Engineer: One tyrosine on the target stands out, because both the first and third helices of our 63-residue minibinder lean on it. The target is the damage-inducible protein DinB from Flavobacterium.

Target sequence: MEKTKTSEGNMERSIIYQAWLLQNRKISDLVHKLSDEDLKKDVAFGRNSGLYLLGHLIASNDLLLPLFGFGEKMYPEYEKIFLCCPDKCAQNFPAVKEVKSHWFALNEYLNLKFASINEKHWIENDKSYYQLKTMLTIVNHQCYHLGQLAFLL

Starting binder: MKEFIRKIVVFLILIFDVPDDVRDEMLSIIDSAETDDQVEEAFDRTLAVLFDHLRKRGWFGDR

Predicted structure:
């Protein structure tokens, strides 16, 4: 019973982690392929720009740091710029090169932290339930935005 | 624990651009919980409210 519950929790976390990892690798590939100029374009008529969506994904992934106890958010300013309103609300977007570099820095840090945990098999604790459900929600959210960004290719 | 979960709920509200009435319902559910068991149930109810809103609005709306 107890080992079965622990094994199920580790499998669920591993599956969700692998989905997150795949999505973030595909986002990184898109960011490498897209020019700064292309990233500034709206993904479709009446929709957000690629730059806004990338900043939005940075802000969303930044939540994983405090959620899993890896530290505080790396880019807390992104919340006001890229989460509070649609594309038109903020007037002081960071430069495209800066946003790209922040994506890669955040993704590299998260990859290292999750790889360390995944190697030791995740240990269930009193936050596990909330960590799992929140991460799954974030994975679903960013899957939608990955599809939007692909239109810019 | 409640404070930790409330921060998560606030971030989900922001990520999904949840309208004021749905936000207020979500926060009211979590704020009314007093015990750890009640917090867990409140979190599940809050997610249900969020997902019901997204289903009715369309998952592929503005965000």
């Amino acid at each position: 019973m107890e080992k079965t519950k622990t094994s199920e929790g580790n499998m669920e976390r591993s599956i969700i982690y692998q989905a997150w990892l795949l999505q973030n690798r595909k986002i990184s590939d898109l960011v490498h392929k897209l020019s700064d100029e292309d990233l500034k374009k709206d993904v479709a008529f009446g929709r957000n720009s690629g730059l806004y969506l990338l900043g939005h994904l940075i802000a969303s992934n930044d939540l994983l740091l405090p959620l899993f106890g890896f530290g505080e958010k790396m880019y807390p300013e992104y919340e006001k710029i890229f989460l509070c309103c649609p594309d038109k609300c903020a007037q002081n977007f960071p430069a495209v090169k800066e946003v790209k570099s922040h994506w890669f820095a955040l993704n590299e840090y998260l990859n290292l932290k999750f790889a360390s945990i995944n190697e030791k098999h995740w240990i269930e604790n009193d936050k596990s339930y909330y960590q799992l459900k929140t991460m799954l929600t974030i994975v679903n959210h960013q899957c939608y935005h990955l599809g939007q960004l692909a239109f810019l290719l | 624990m409640k404070e930790f979960i409330r921060k998560i709920v606030v971030f989900l509200i922001l990520i999904f651009d949840v309208p004021d009435d749905v936000r207020d319902e979500m926060l009211s559910i979590i704020d009314s919980a007093e015990t750890d068991d009640q917090v867990e149930e409140a979190f599940d109810r809050t997610l249900a409210v969020l997902f019901d809103h997204l289903r009715k609005r369309g998952w592929f709306g503005d965000r």

Analyst: That is target Tyr130. Binder helix 1 runs from there past target Leu67 and Leu63 to His141, while helix 3 lies along target Tyr129, Lys133 and Thr137. Every structure and every change in binding here is computed, not measured.

Engineer: Binder Glu40, in helix 3, rests against target Tyr129 and makes a backbone hydrogen bond with Tyr130. Is binding impaired by E40R?

Analyst: Not at all; it's predicted to be enhanced, and this candidate becomes the running best. Arg40 makes the same contacts, so they don't explain the gain. The reversed charge may suit a surface that includes target Asp126.

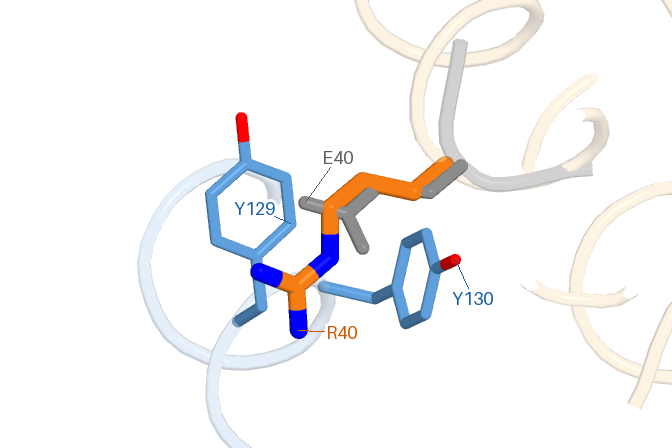
E40R beside target Tyr129 and Tyr130, with the old side chain gray, the new one orange and target residues blue. Dashes in these pictures mark polar contacts in a single prediction; the text follows the consensus of the predictions, so the two can differ.

Engineer: In helix 1, Phe11 touches target Ser60, Leu63 and Leu83, and Ile15 touches target Ser60, Leu83 and His141. The binder's Asp62 has a backbone hydrogen bond with target Arg47. Any binding penalty from F11I, I15L and D62I?

Analyst: None predicted, and no bonus either, so the running best stands. The binder shifts, putting Ile11 on target Leu63 and Leu67, and Leu15 on target Leu63, Thr137, Ile138 and His141. Ile62 only grazes the target. Gains and losses may cancel.

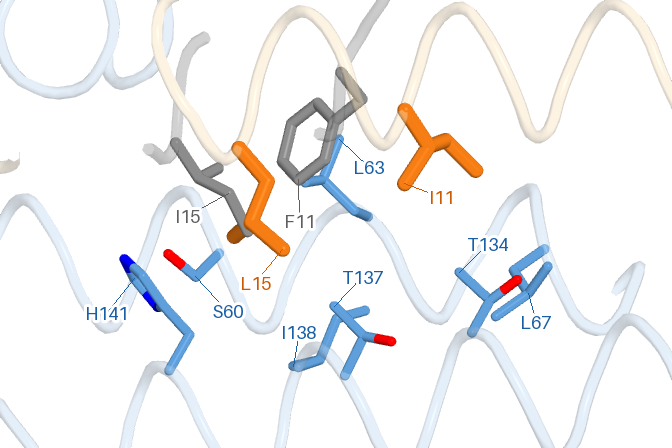
I15L and F11I among target Leu63, Leu67, Thr137, Ile138 and His141.

Engineer: Early in helix 1, Phe4 lies against target Leu67 and Lys127, and Ile5 against target Tyr130. Do F4Y and I5V weaken the interaction?

Analyst: No, the modelled interaction tightens, and both edits carry forward. Tyr4 stays on target Lys127 and hydrogen-bonds to Gln131 and the Leu67 backbone, while Val5 still meets target Tyr130. The added hydroxyl is a plausible cause, though neither edit is isolated.

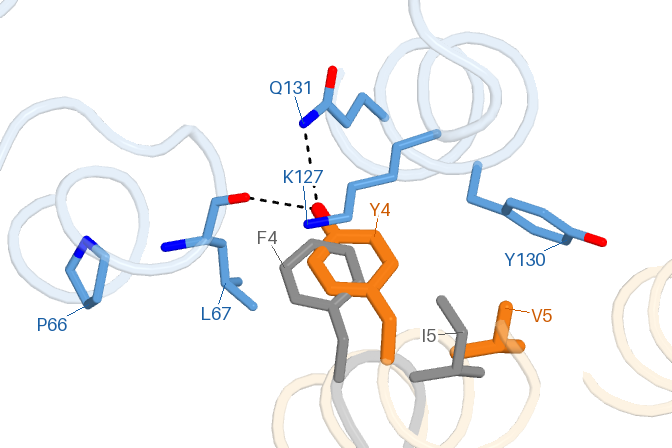
F4Y and I5V with target Leu67, Lys127, Tyr130 and Gln131.

Engineer: Phe51, in helix 3, sits on target Thr137. True or false: F51Y would cost the binder some of its binding.

Analyst: False; predicted binding is retained at about the same level, and the running best keeps Phe51. Tyr51 adds a hydrogen bond to target Thr137, which may only repay the cost of taking the hydroxyl out of water.

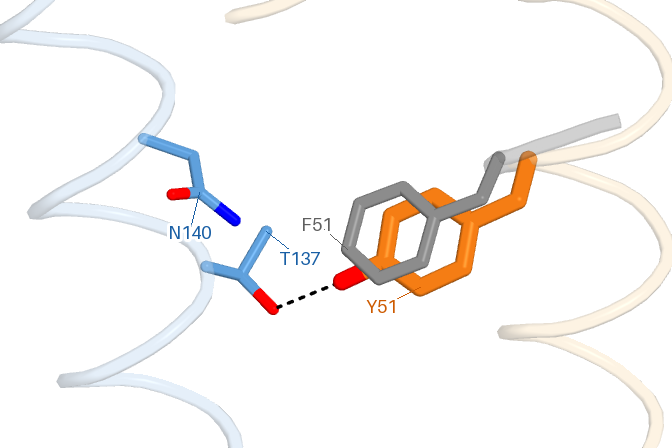
F51Y beside target Thr137 and Asn140.

Engineer: Ile8 in helix 1 contacts target Tyr130 and Thr134, and Phe43 in helix 3 contacts target Tyr130 and Lys133. Do I8A and F43I make this a better binder?

Analyst: No, a far worse one by prediction, and both are discarded. No reliable bound arrangement emerges. Shrinking two side chains around target Tyr130 probably removes too much nonpolar packing.

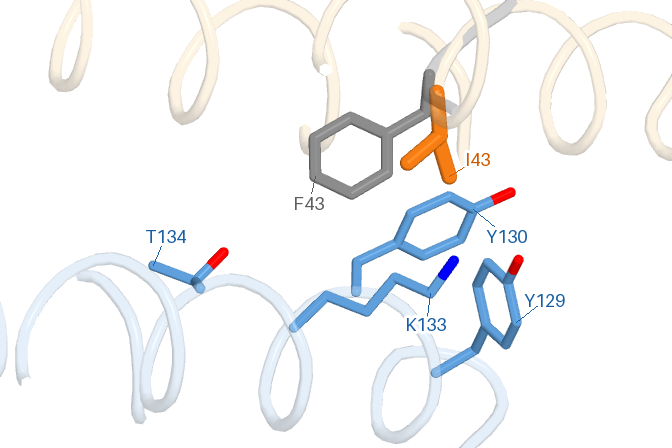
F43I laid onto the earlier design's pose, near target Tyr130, Lys133 and Thr134.

Engineer: The next candidate changes those same two residues, plus binder Leu12, which touches target Thr137. Should I8V, L12V and F43Q be avoided?

Analyst: As a set, yes; predicted binding drops. Both valines hardly reach the target. Gln43 stays against target Tyr130 and Lys133 and bonds to the Tyr130 backbone, but binder Arg40, Asp44 and Leu47 each lose a contact. The shorter side chains likely leave the interface underfilled.

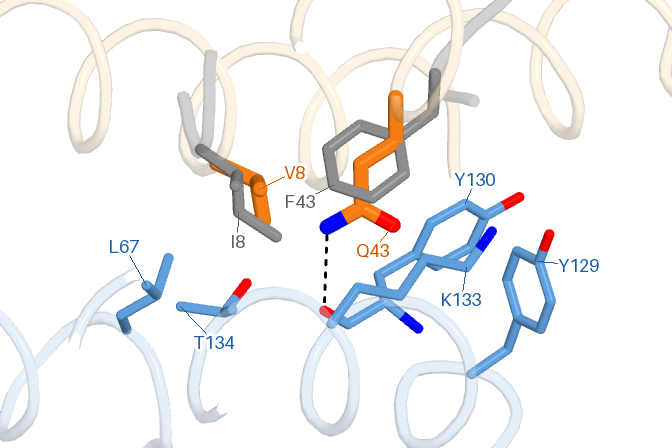
F43Q and I8V with target Leu67, Tyr130, Lys133 and Thr134.

Engineer: In the running best, Phe11 now sits among target Leu63, Leu67, Thr134 and Ile138. The binder's last residue, Arg63, has no lasting target contact. Is binding impaired by F11M and R63N?

Analyst: Not at all; computed binding is enhanced, and both edits are kept. Met11 touches only target Leu63, and Asn63 stays free. Binder Ile8 trades target Tyr130 for Leu67, binder Ile15 gains target Leu63, and binder Leu12 leaves target Thr137. Removing the ring may let helix 1 settle differently, though the edits can't be separated.

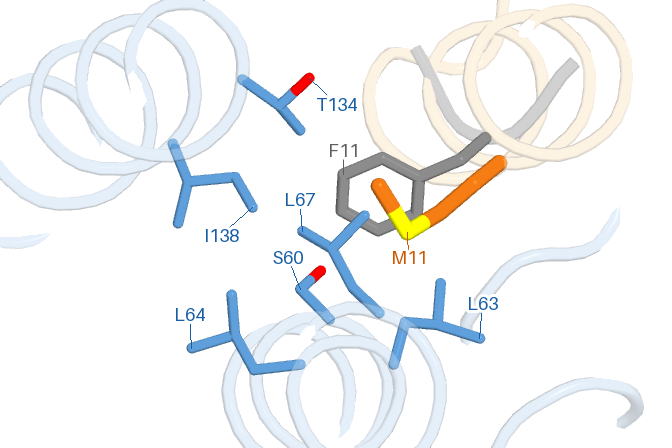
F11M among target Leu63, Leu67, Thr134 and Ile138.

Engineer: Binder Ile15 now nestles against target Ser60, Leu63, Ile138 and His141, with a backbone hydrogen bond to His56. Binder Phe43 covers target Tyr130 and shares Lys133 with the binder's Leu47. Any binding penalty from I15L, F43E and L47K?

Analyst: Yes, a large predicted penalty, so none is kept. The binder can't be placed with confidence. Two nonpolar contacts become charged, and Lys47 would sit beside target Lys133, where repulsion is plausible.

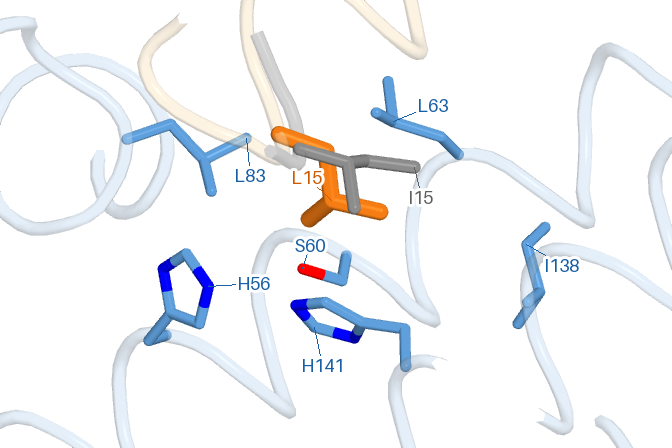
I15L laid onto the earlier design's pose, among target Ser60, Leu63, Ile138 and His141.

Engineer: Binder Met11 touches target Leu63. Asp17, in the loop after helix 1, touches target Cys85, and binder Phe51 remains on target Thr137. Do M11A, D17E and F51Y weaken the interaction?

Analyst: No, it's predicted to tighten, and all three join the running best. Ala11 only brushes the target, while binder Leu14 picks up target Leu63. Glu17, one carbon longer than aspartate, hydrogen-bonds to target Tyr52 and lies against His56. Tyr51 bonds to target Thr137 and Asn140. F51Y alone is neutral in the earlier design, so the gain may come from the other edits or from the combination.

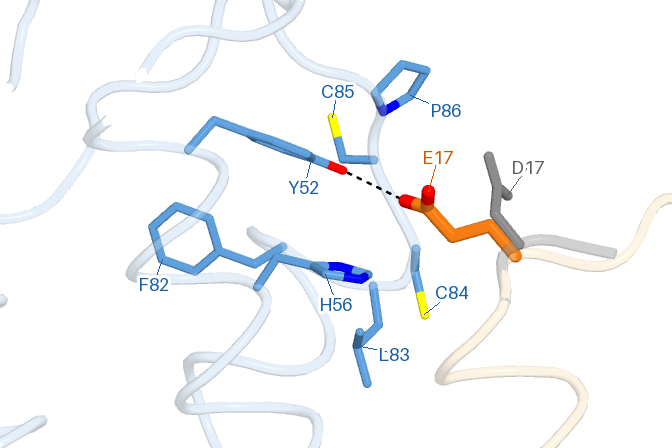
D17E near target Tyr52, His56 and Cys85.

Engineer: Binder Ile15 holds its pocket, now with backbone bonds to target His56 and His141. Its neighbour Phe16 covers target Thr137 and His141, and binder Leu47 meets target Lys133. True or false: I15N, F16L and L47H would cost some binding.

Analyst: True, much of the predicted binding is lost, and the edits are dropped. There is no trustworthy complex to inspect. Polar groups at two nonpolar contacts, along with a missing ring, probably undermine the packing of both helices.

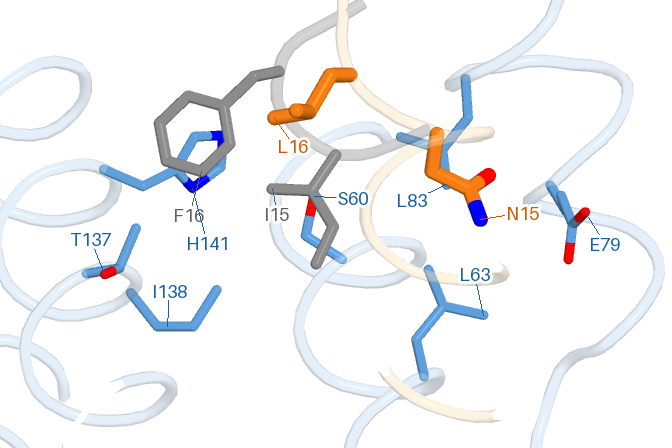
I15N and F16L laid onto the earlier design's pose, near target Ser60, Leu63, Thr137 and His141.

Engineer: Binder Val5 leans on target Tyr130, which Asp36 in helix 3 only skims, and Ile15 fills the pocket by target Leu63. Do V5M, I15V and D36V make this a better binder?

Analyst: No, the prediction is a far worse one, so the running best stays. Met5 keeps target Tyr130, Val36 makes no stable contact, and Val15 loses target Leu63 but keeps its other partners. A gap in that pocket may contribute, but the contacts hardly explain so large a drop.

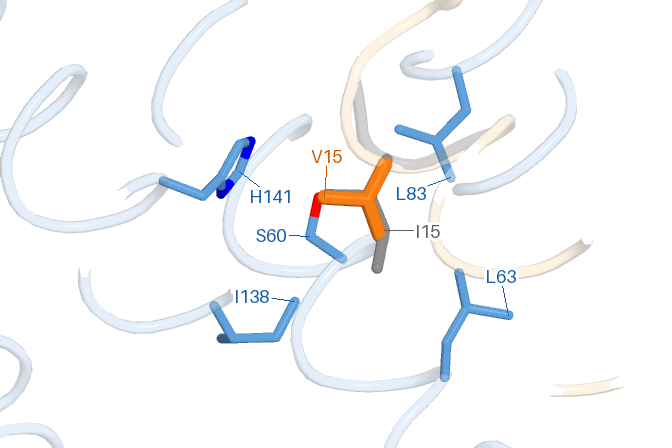
I15V among target Ser60, Leu63, Ile138 and His141.

Engineer: Around target Leu63, binder Ala11 makes only glancing contact, while Leu14 and Ile15 press against it. Should A11F, L14T and I15N be avoided?

Analyst: Together, yes; modelled binding drops. Phe11 reaches target Leu63, Thr134 and Ile138, and Thr14 moves to target Glu79 and Leu83. Asn15 exchanges all of isoleucine's contacts for a hydrogen bond to target Ser60, probably a poor trade in a largely nonpolar pocket.

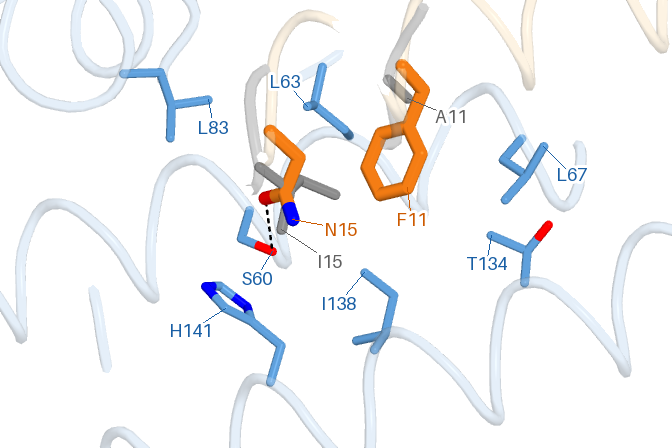
I15N and A11F with target Ser60, Leu63, Thr134 and Ile138.

Engineer: Binder Tyr4 lies on target Leu67 and Lys127, bonding to Gln131 and the Leu67 backbone. Trp59, in the binder's tail, rests on target His141 and Tyr144. Is binding impaired by Y4R and W59L?

Analyst: Yes, it's predicted to be severely impaired, and neither is kept. The binder's placement becomes uncertain. These rings lie at opposite ends of the interface, so replacing both may loosen two anchors at once.

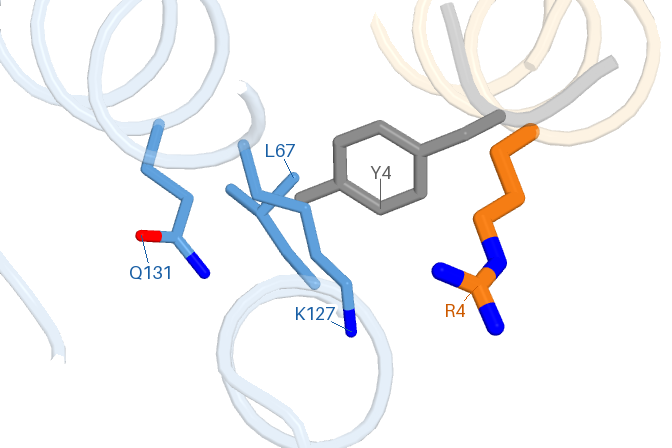
Y4R beside target Leu67, Lys127 and Gln131.

Engineer: Take Tyr4 with those same contacts, and binder Arg40, on target Tyr129 and Tyr130. Any binding penalty from Y4F and R40K?

Analyst: Yes, a computed penalty, so Tyr4 and Arg40 stay. Lys40 reproduces arginine's contacts. Phe4 touches target Lys127 and Gln131 but loses Leu67 and the hydrogen bonds. That again suggests the hydroxyl matters, though the lysine may share the blame.

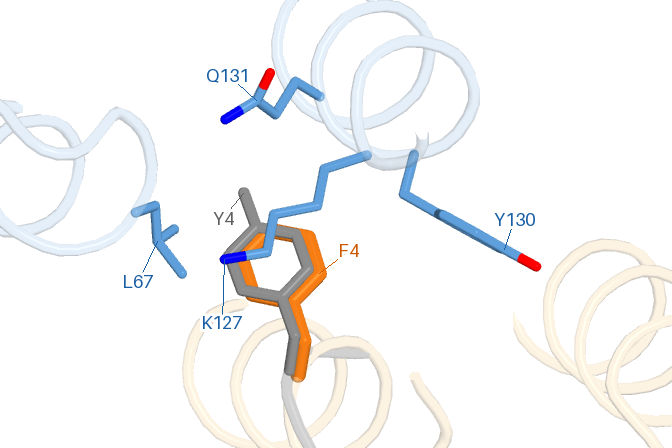
Y4F with target Leu67, Lys127, Tyr130 and Gln131.

Engineer: Back to binder Ile15 in its pocket, Phe16 on target Thr137 and His141, and Leu47 on target Lys133. Do I15V, F16M and L47Y weaken the interaction?

Analyst: Yes, they weaken the predicted interaction and are set aside. Met16 keeps phenylalanine's partners, and Tyr47 adds hydrogen bonds to target Thr137 and the Lys133 backbone. But binder Val15 and Leu14 both lose target Leu63, and binder Trp59 leaves target His141. The new bonds apparently don't make up for the lost packing.

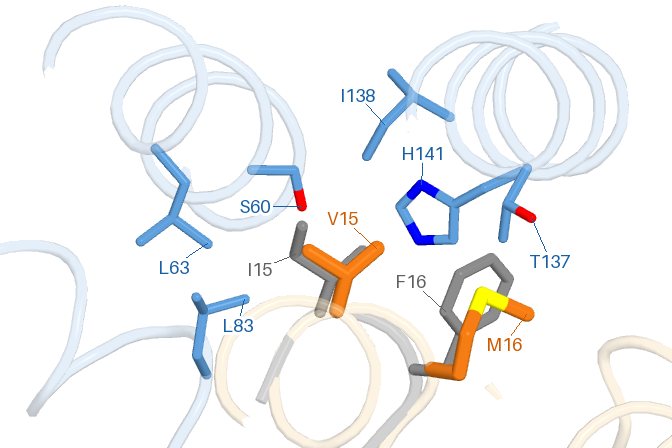
I15V and F16M among target Ser60, Leu63, Thr137, Ile138 and His141.

Engineer: Binder Leu14 touches target Leu63, and binder Tyr51 bonds to target Thr137 and Asn140. True or false: L14F and Y51L would cost some binding.

Analyst: True, binding is lost in the prediction, and the running best is unchanged. Phe14 meets target Glu79 instead of Leu63, and Leu51 finds no steady partner. Leucine is probably too short to reach target Thr137, though either edit could be responsible.

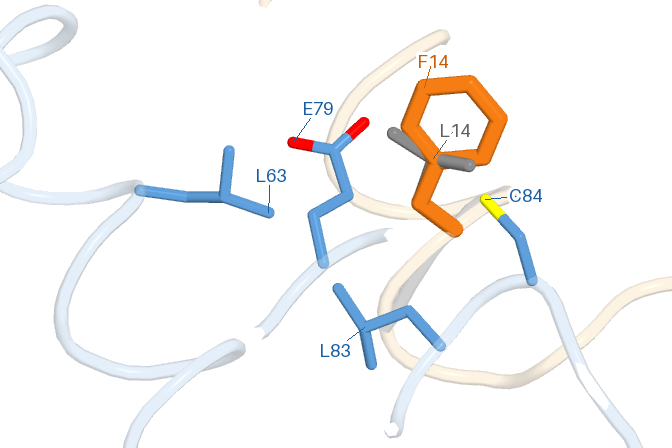
L14F near target Leu63, Glu79, Leu83 and Cys84.

Engineer: Binder Phe43 lies across target Tyr130 and Lys133. Does F43E alone make this a better binder?

Analyst: No, it's expected to be a worse one, so Phe43 stays. Glu43 touches both residues and even forms a salt bridge with target Lys133, but binder Asp44 loses its hold on target Tyr129. The ring likely serves better by covering the tyrosine and the lysine's carbon chain, especially as Asp44 already pairs with that charge.

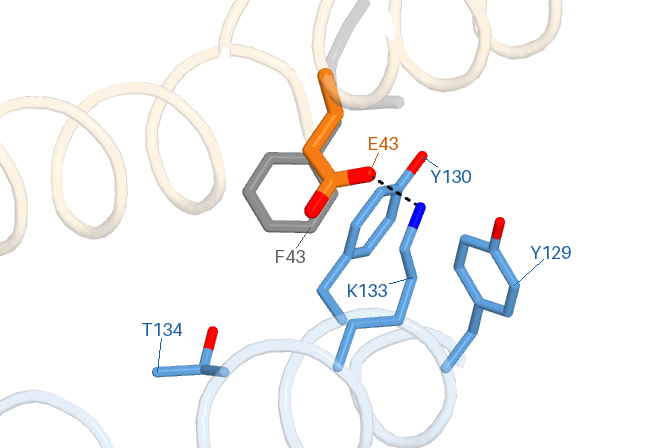
F43E beside target Tyr129, Tyr130 and Lys133.

Engineer: Binder Asp44 hydrogen-bonds to target Tyr129 as well as pairing with Lys133. Binder Phe43 covers target Tyr130, and Tyr4 bridges target Leu67 and Gln131. Should Y4Q, F43Y and D44G be avoided?

Analyst: As a group, yes; predicted binding drops sharply, with no dependable bound structure. Gln4 lacks the ring, and Gly44 removes the salt bridge and may destabilize helix 3. The effect of Tyr43 itself can't be told from this candidate.

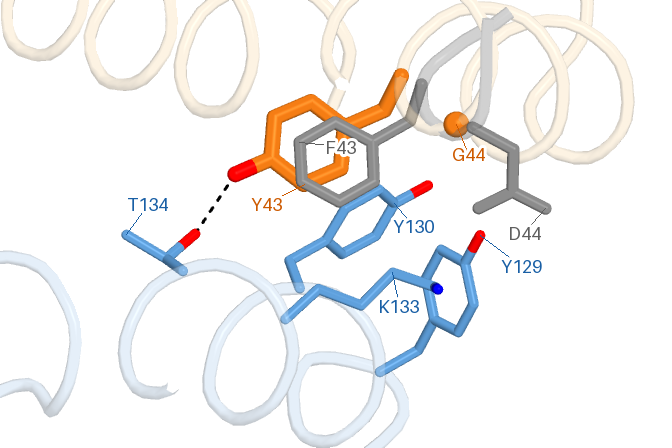
F43Y and D44G with target Tyr129, Tyr130 and Lys133.

Engineer: Which candidate is best overall?

Analyst: The one carrying F4Y, I5V, F11A, D17E, E40R, F51Y and R63N. It's predicted to bind far better than the start, with a confidently modelled interface.

Its sequence: MKEYVRKIVVALILIFEVPDDVRDEMLSIIDSAETDDQVREAFDRTLAVLYDHLRKRGWFGDN

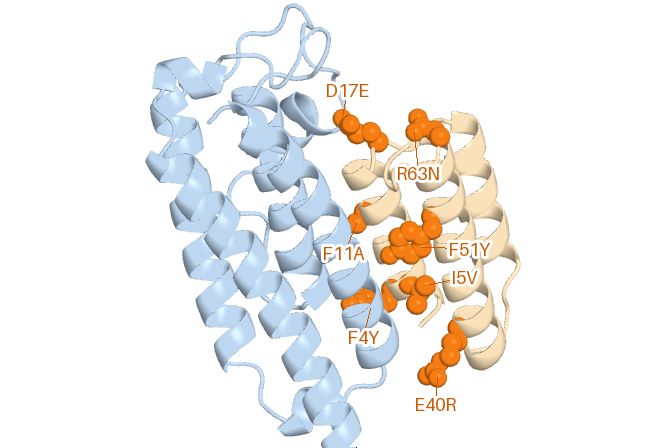
The whole final complex, with the target pale blue, the binder pale orange and side chains that differ from the start as orange spheres.

Engineer: So what does this target want from a binder?

Analyst: The predictions favor a well-filled nonpolar core with hydrogen bonds around its edge, though most of the evidence comes from grouped edits. On binder helix 1, that means tyrosine at 4 to bridge target Leu67 and Gln131, isoleucine at 8, and a small residue at 11. Binder Leu14 and Ile15 cover target Leu63, with Ile15 also reaching target Ile138 and His141. Beyond them, Phe16 covers target Thr137, and Glu17 extends to target Tyr52.

On helix 3, they favor arginine over glutamate at 40, phenylalanine at 43 against target Tyr130, and Asp44 and Leu47 flanking target Lys133. Aromatic rings at binder positions 51 and 59 continue the contact from target Thr137 to Tyr144.

They disfavor glutamate at 43, and combinations that shrink Ile8, put valine or asparagine at 15, or strip Tyr4 of its hydroxyl or ring. Above all, they argue against giving up close nonpolar packing to gain a hydrogen bond or salt bridge.